Mutations in a minibinder against a Sulfolobaceae DUF2294 family protein

A phenylalanine, surrounded in the starting model by hydrophobic binder side chains, is the landmark of this site on a DUF2294 family protein from Sulfolobaceae. Beside it runs a largely aliphatic surface with glutamates at its edge. The 63-residue minibinder lays its third helix along this surface.

Target sequence: MKLILNAIEELSSSIIEWYGNYVKKIVVGGKSFSDKRENEEVIYLLVLDKVSKISIFSRGEIFLFFYNKLLKSKTIDQFKSKYGSLPKILGIVLSPKELEYEIPLVDYVMKNGYVLFDREVEENG

Starting binder sequence: SALSFEELVEKLKKEYPEVIEEHFDELKKQFDELVKKYGPEAAEVIIVLVVKTIYFKEKYGFP

This is the structural model for those sequences.
Amino acid sequence: MKLILNAIEELSSSIIEWYGNYVKKIVVGGKSFSDKRENEEVIYLLVLDKVSKISIFSRGEIFLFFYNKLLKSKTIDQFKSKYGSLPKILGIVLSPKELEYEIPLVDYVMKNGYVLFDREVEENG
Amino acid sequence: SALSFEELVEKLKKEYPEVIEEHFDELKKQFDELVKKYGPEAAEVIIVLVVKTIYFKEKYGFP
């Protein structure tokens, strides 16, 4: 079982619980998901409706709040026991319109990342 | 409200000092162009993402 995936799923569940329908998509990228190296930095792209008016730094504080909740979990205890460090998660929080800026890192994650949640898929059954 | 470029750089230096040191003039030019094209709030978001892109590329060999 991949400990990093468990951590990411727990983080994502907390975010979805808090923001509900505003969560449009969650995509996770980086070599930790394409390679079997769980101790490298993971890129966590959160597509969250109605954040365009909130500064990018304030969005970082929002992400940090959920990361700090994750740090208190049993999953993180297991991760620290195995790797001797906390998981390194680079949180990027954008509105749907901000995906249109064609930023290379964002485009890379969107094209090659692991999709954890997609509101359009979840709503079309 | 949107940060000036100088304020933005001061915040970014805390996490990305090497990126800021190496790319300052290019980032300033890009920021000024982005303010004209998209406005200051969008320019701030885009520059932060550009800095993160440079960081990830240099650290992990991101194509």

Every structure and every effect on binding described here is computed, not measured. Mutations are always in the binder, and each trial is made from the running best and compared with it.

Trial 1 makes p.Ala42Pro early in the third helix, where alanine only grazes target Tyr101. Predicted affinity rises sharply, and the mutation is carried forward. Proline touches Tyr101 just as lightly, but binder Ile46 gains target Ile103, and binder Phe62 moves from target Pro104 and Leu105 to Gly30 and Lys31. Proline may stiffen the start of the helix and adjust how it sits.

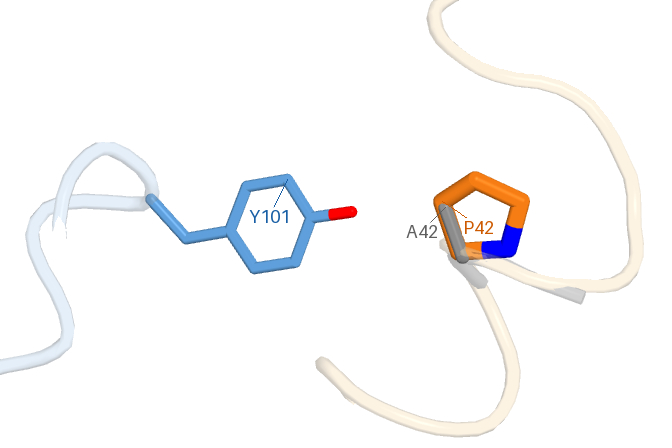
The p.Ala42Pro site beside target Tyr101, with the old side chain gray, the new one orange and target residues blue. These views use one predicted model apiece and draw its polar contacts as dashes; some don't hold up in repeat predictions, and the text doesn't count them.

Trial 2, p.Thr53Val, changes a third-helix threonine that rests against target Pro104 and Leu105 and hydrogen bonds to the Leu105 backbone. The change is predicted to be very harmful. No reliable bound arrangement emerges. Valine has nearly the same shape but no hydroxyl, so the hydrogen bond is probably what matters.

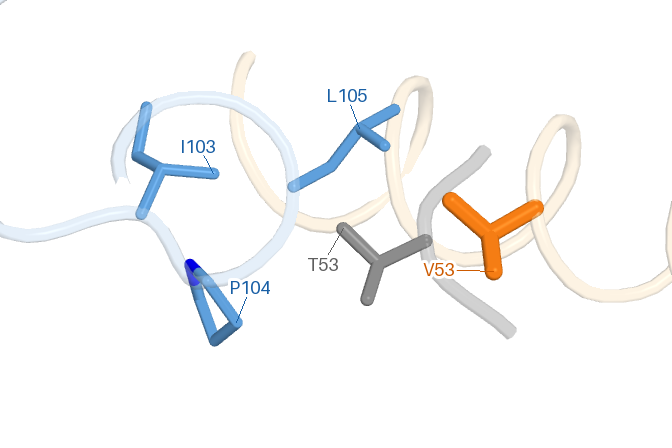
Mutation p.Thr53Val with target Ile103, Pro104 and Leu105.

In trial 3, p.Leu49Val shortens a third-helix side chain lying against target Ile92, Leu94 and Ile103. Predicted affinity falls steeply. Valine keeps Ile92 and Ile103 but misses Leu94, and binder Thr53 loses its hydrogen bond. Leucine's reach seems to help seat the helix.

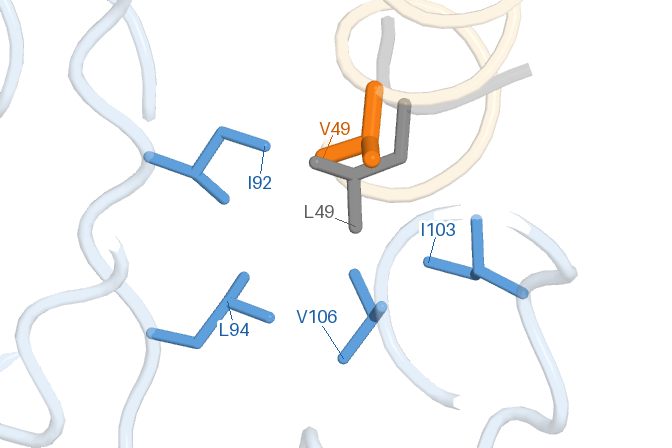
Mutation p.Leu49Val among target Ile92, Leu94, Ile103 and Val106.

Trial 4, p.Leu49Trp + p.Tyr60Asn, changes that same leucine and a tyrosine at the helix's end that contacts target Glu40 and Glu41, bonding to the latter's backbone. The pair is predicted to be severely harmful, and the binder cannot be placed with confidence. Tryptophan may crowd the aliphatic patch, or asparagine may fall short of the glutamates.

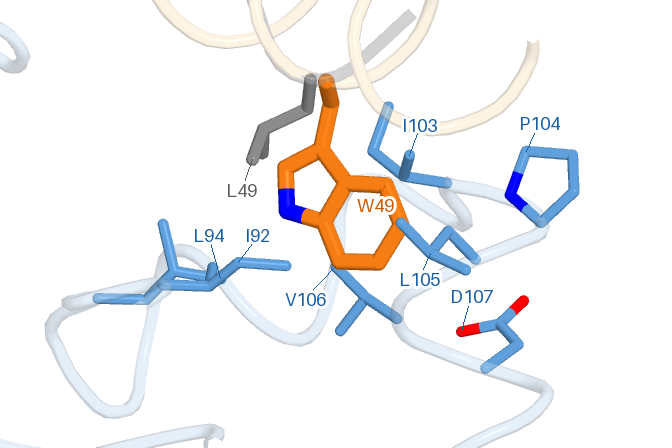
Mutation p.Leu49Trp, overlaid on the earlier pose, near target Ile92, Leu94 and Ile103 through Asp107.

Trial 5 applies p.Glu41Asp to a third-helix residue with no lasting target contact. Predicted affinity falls. Aspartate makes no steady contact either, while binder Val45 gains target Tyr101 and binder Lys52 gains target Ile92. These contacts do not explain the loss.

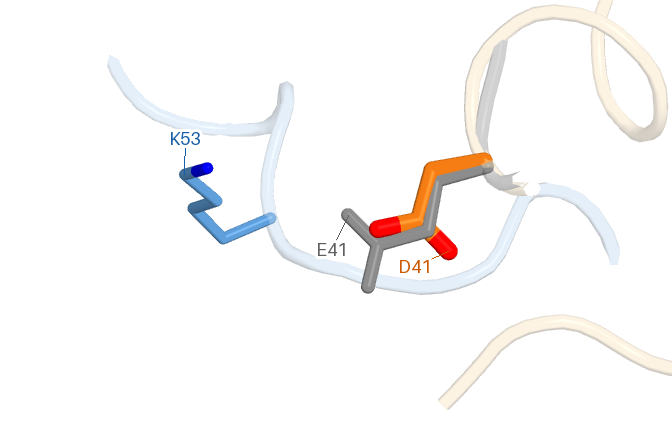
Binder mutation p.Glu41Asp with target Lys53.

Trial 6 introduces p.Glu44Leu where the third helix brushes target Ser55, Ile56 and Phe57. This is predicted to be harmful. Leucine finds no steady partner, and although binder Lys52 and Tyr55 gain target Leu90, binder Val48 loses target Phe57. A polar side chain may suit this rim better.

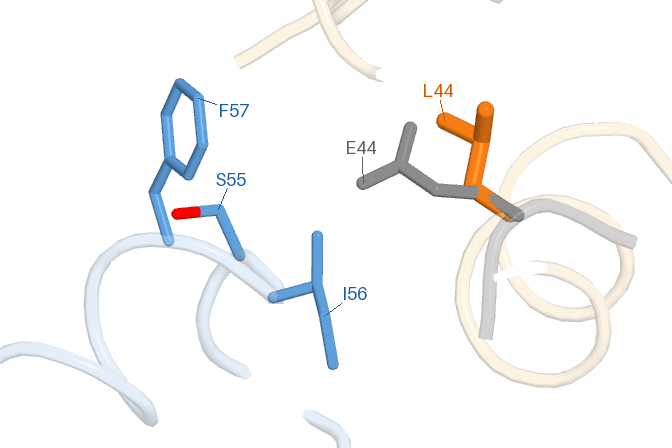
Mutation p.Glu44Leu beside target Ser55, Ile56 and Phe57.

Trial 7, p.Glu44Tyr + p.Leu49Phe, replaces that rim glutamate and the leucine lying on target Ile92, Leu94 and Ile103. A large fall in predicted affinity follows, leaving no trustworthy model of the complex. The rigid rings may fit poorly, though neither can be blamed alone.

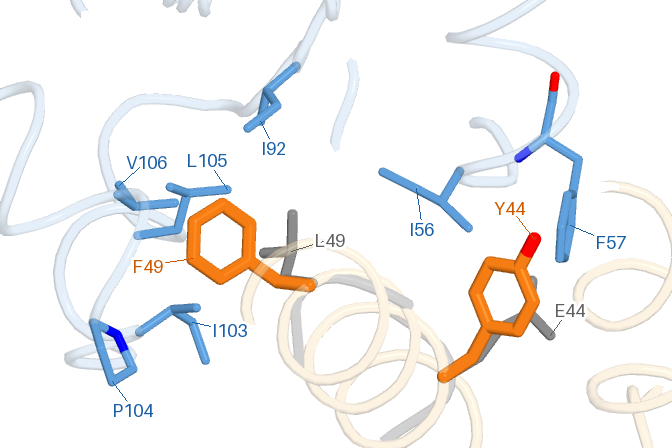
Mutations p.Glu44Tyr + p.Leu49Phe, overlaid on the earlier pose, with target residues including Ile56, Phe57, Ile92 and Ile103.

Trial 8 is p.Leu8Ile + p.Glu22Lys. The first-helix leucine touches target Phe57, while the second-helix glutamate has no steady target partner. The pair is predicted to be helpful, and both join the running best. Isoleucine keeps Phe57 and lysine stays off the interface, while binder Glu44 gains target Ile56 and binder Tyr55 gains target Leu90. The helices may settle differently, but the credit cannot be divided.

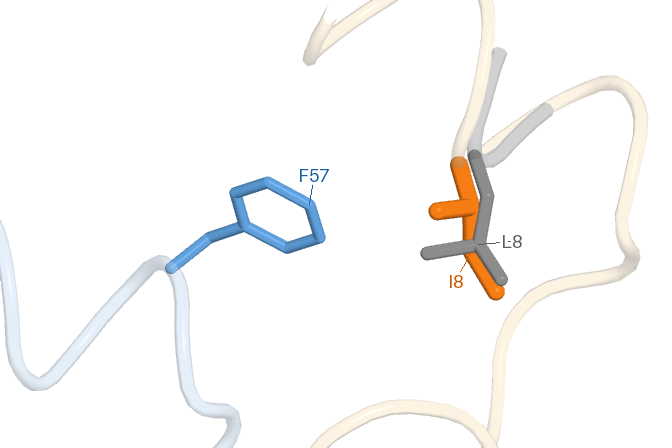
Mutation p.Leu8Ile next to target Phe57.

In trial 9, p.Phe56Leu + p.Phe62Thr replaces a third-helix ring touching target Ile43 and Leu105 and a tail ring touching target Gly30, Lys31 and Tyr108. Predicted affinity falls a long way. Leucine keeps the old partners and adds target Glu41 and Leu90, but threonine retains only Lys31, and binder Thr53 loses its hydrogen bond. One or both rings probably steady this end of the binder.

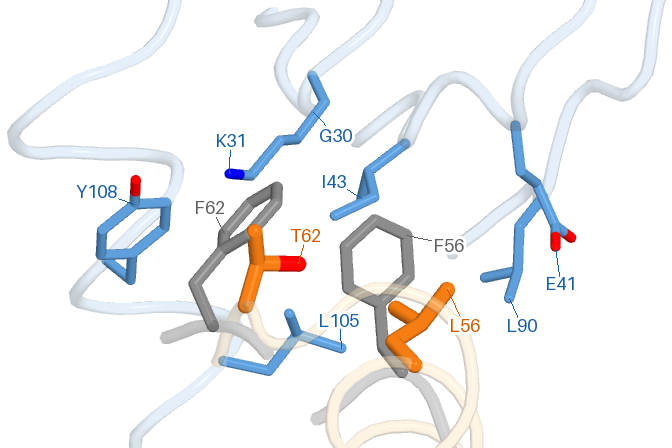
Mutations p.Phe56Leu + p.Phe62Thr with target Gly30, Lys31, Glu41, Ile43, Leu90, Leu105 and Tyr108.

Trial 10, p.Tyr55Ala, changes a third-helix tyrosine that lies against target Glu41 and Leu90 and hydrogen bonds to the glutamate. It is predicted to be strongly harmful. Alanine holds neither partner, and binder Phe62 leaves target Gly30 and Lys31. The missing ring and hydroxyl are the likely cause.

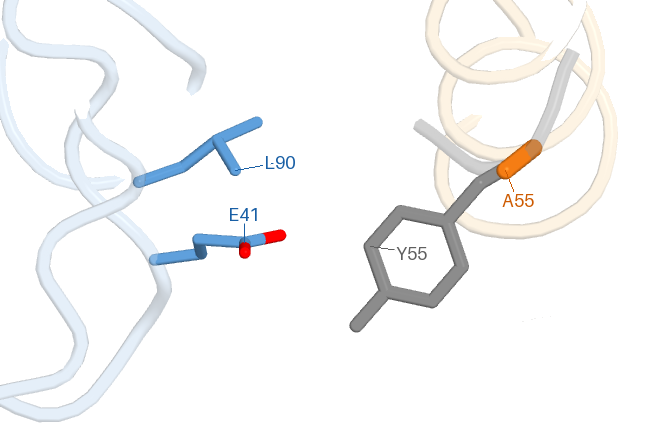
Mutation p.Tyr55Ala with target Glu41 and Leu90.

Trial 11 uses p.Phe56Tyr to add a hydroxyl to the ring on target Ile43 and Leu105. The mutation is predicted to be harmless but brings no gain, and is not kept. Tyrosine preserves both contacts and bonds to the backbone of target Lys31, while binder Phe62 trades target Gly30 and Lys31 for Pro104 and Leu105. Gains and losses may cancel.

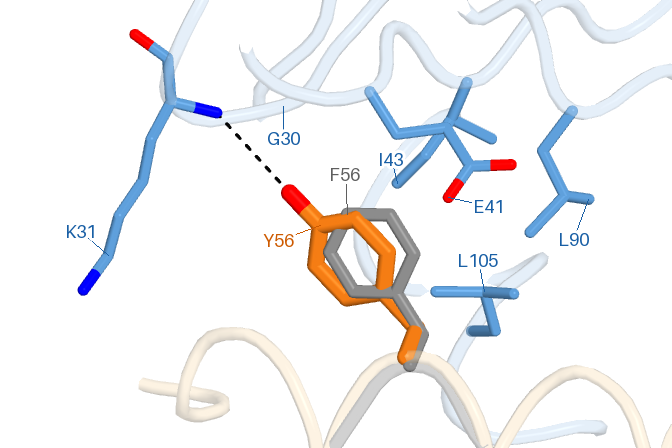
Mutation p.Phe56Tyr among target Gly30, Lys31, Glu41, Ile43, Leu90 and Leu105.

Trial 12 makes p.Val45Trp at a third-helix contact with target Ile56. Predicted affinity falls sharply, and the binder's placement becomes uncertain. There is probably too little room for an indole here.

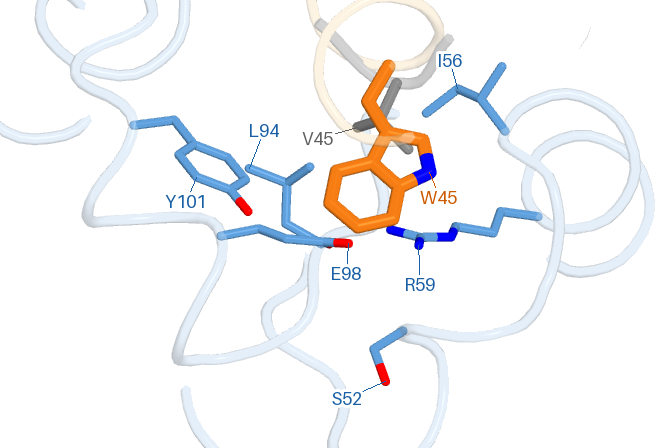
Mutation p.Val45Trp with target Ser52, Ile56, Arg59, Leu94, Glu98 and Tyr101.

Trial 13 tests p.Lys52Thr + p.Tyr60Gln. The third-helix lysine skims target Leu90, Gly91, Ile92 and Leu105, while the tyrosine contacts target Glu40 and hydrogen bonds to Glu41. Together the mutations are predicted to be very harmful. No dependable complex results. Loss of the tyrosine's contacts or threonine's weak helix preference could be responsible.

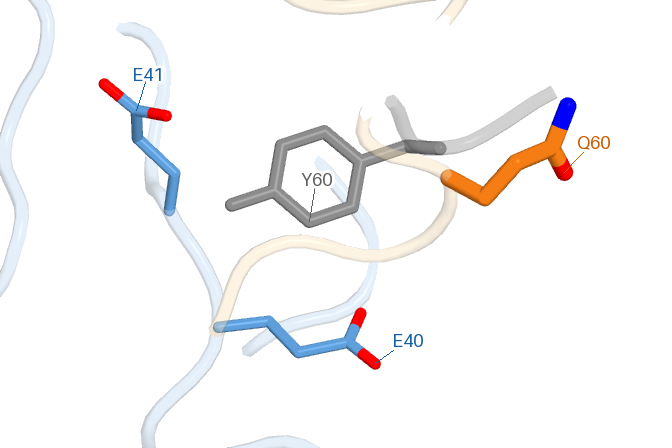
Mutation p.Tyr60Gln, overlaid on the earlier pose, with target Glu40 and Glu41.

Trial 14, p.Lys52Leu, changes only the lysine skimming target Leu90, Gly91, Ile92 and Leu105. Predicted affinity rises, and the mutation is retained. Leucine settles against Leu90 and Ile92, binder Phe56 gains target Leu90, and binder Glu44 bonds to target Ser55. A helix-friendly hydrocarbon side chain plausibly suits this nonpolar patch better than a charge.

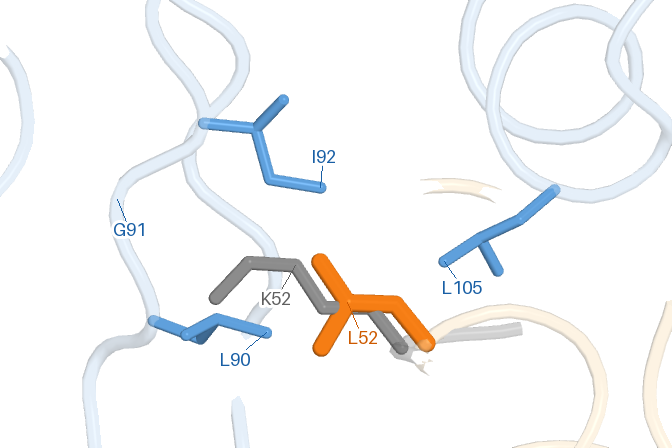
Mutation p.Lys52Leu with target Leu90, Gly91, Ile92 and Leu105.

In trial 15, p.Leu3Phe enlarges a residue of the opening loop that touches target Phe57. Predicted affinity is essentially unchanged, so leucine stays. Phenylalanine makes the same contact, suggesting that either hydrophobic side chain serves.

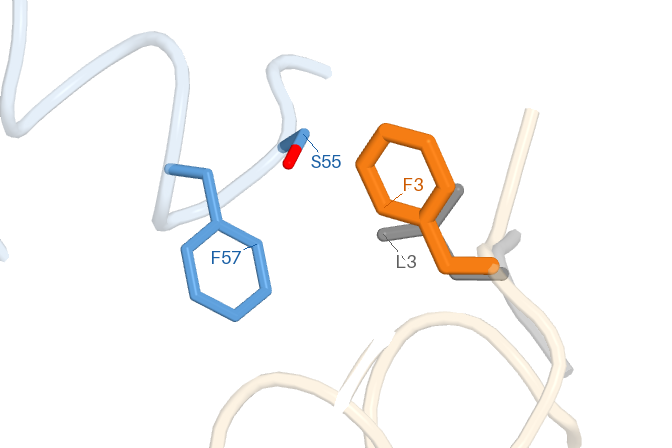
Mutation p.Leu3Phe near target Ser55 and Phe57.

Trial 16 repeats p.Tyr55Ala in the current running best, where the tyrosine touches and bonds to target Glu41 but no longer contacts Leu90. The mutation is predicted to be harmful, though less so than before. Alanine has no steady contact, binder Tyr60 loses its bond to target Glu41, and binder Leu52 loses target Leu90. The cost may be smaller because the tyrosine now covers less of the target.

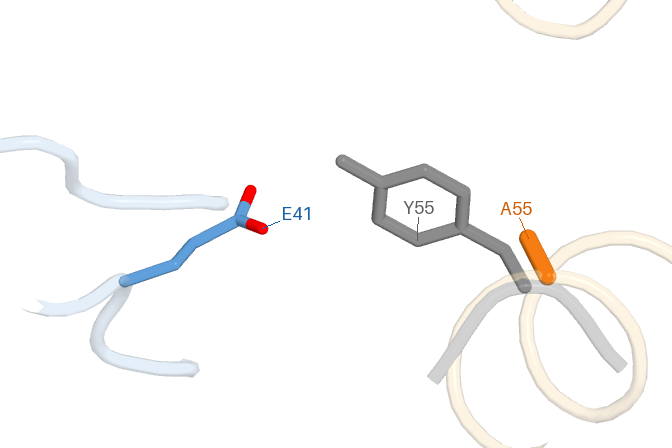
Mutation p.Tyr55Ala beside target Glu41.

Trial 17 places p.Tyr16Ile in the loop after the first helix, where tyrosine just reaches target Leu90. Predicted affinity falls. Isoleucine has no lasting target contact, and binder Glu44 gains packing against target Ser55. Such small contact changes leave the result largely unexplained.

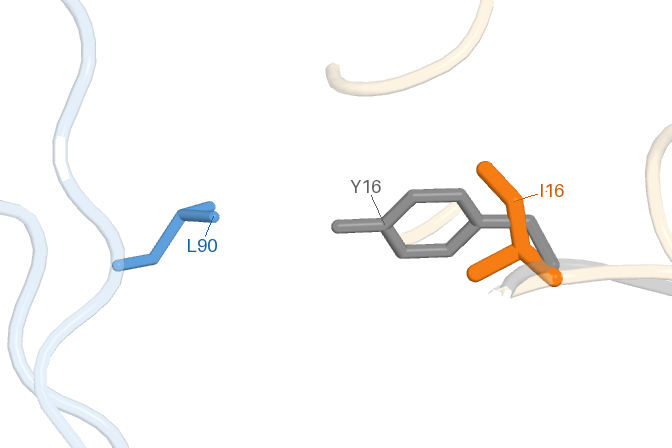
Mutation p.Tyr16Ile with target Leu90.

The overall best is the design from trial 14, carrying p.Leu8Ile + p.Glu22Lys + p.Ala42Pro + p.Lys52Leu. Its interface is confidently modelled, and its predicted affinity is far above that of the start.

Final binder sequence: SALSFEEIVEKLKKEYPEVIEKHFDELKKQFDELVKKYGPEPAEVIIVLVVLTIYFKEKYGFP

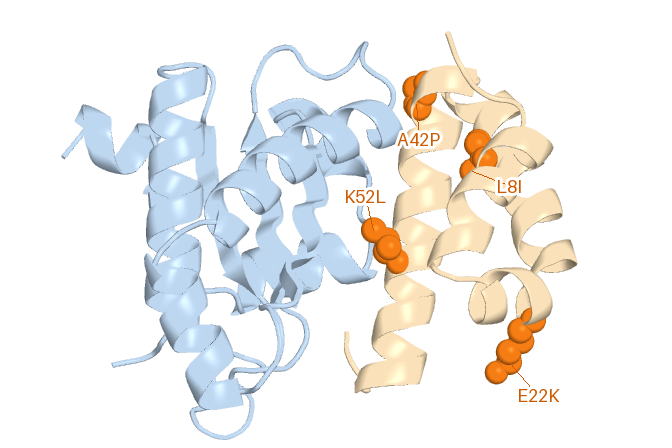
The whole final complex, with the target pale blue, the binder pale orange and side chains that differ from the start as orange spheres.

The predictions favor a binder that surrounds target Phe57 with nonpolar packing, here from binder positions 3, 8, 11, 12 and 48, and lays a helix with proline at 42 across the aliphatic surface. Along that helix they favor moderately sized hydrophobic side chains: valine at 45 against target Ile56, leucine at 49 against target Leu94 and Ile103, and leucine at 52 against target Leu90 and Ile92. The preferred polar contacts are binder Thr53 to the backbone of target Leu105, binder Tyr55 to target Glu41, and binder Glu44 to target Ser55. Binder position 56 accepts phenylalanine or tyrosine over target Ile43 and Leu105. Binder Tyr60 and Phe62 look worth keeping, although they are changed only in pairs with other residues.

The predictions argue most clearly against removing the hydroxyl at binder position 53, shortening 49 or 55, and putting tryptophan at 45. Aromatic rings at 49 are suspect on paired evidence alone. Leucine at 44, aspartate at 41 and isoleucine at 16 are also disfavored, so a binder residue with little target contact should not be assumed free to change.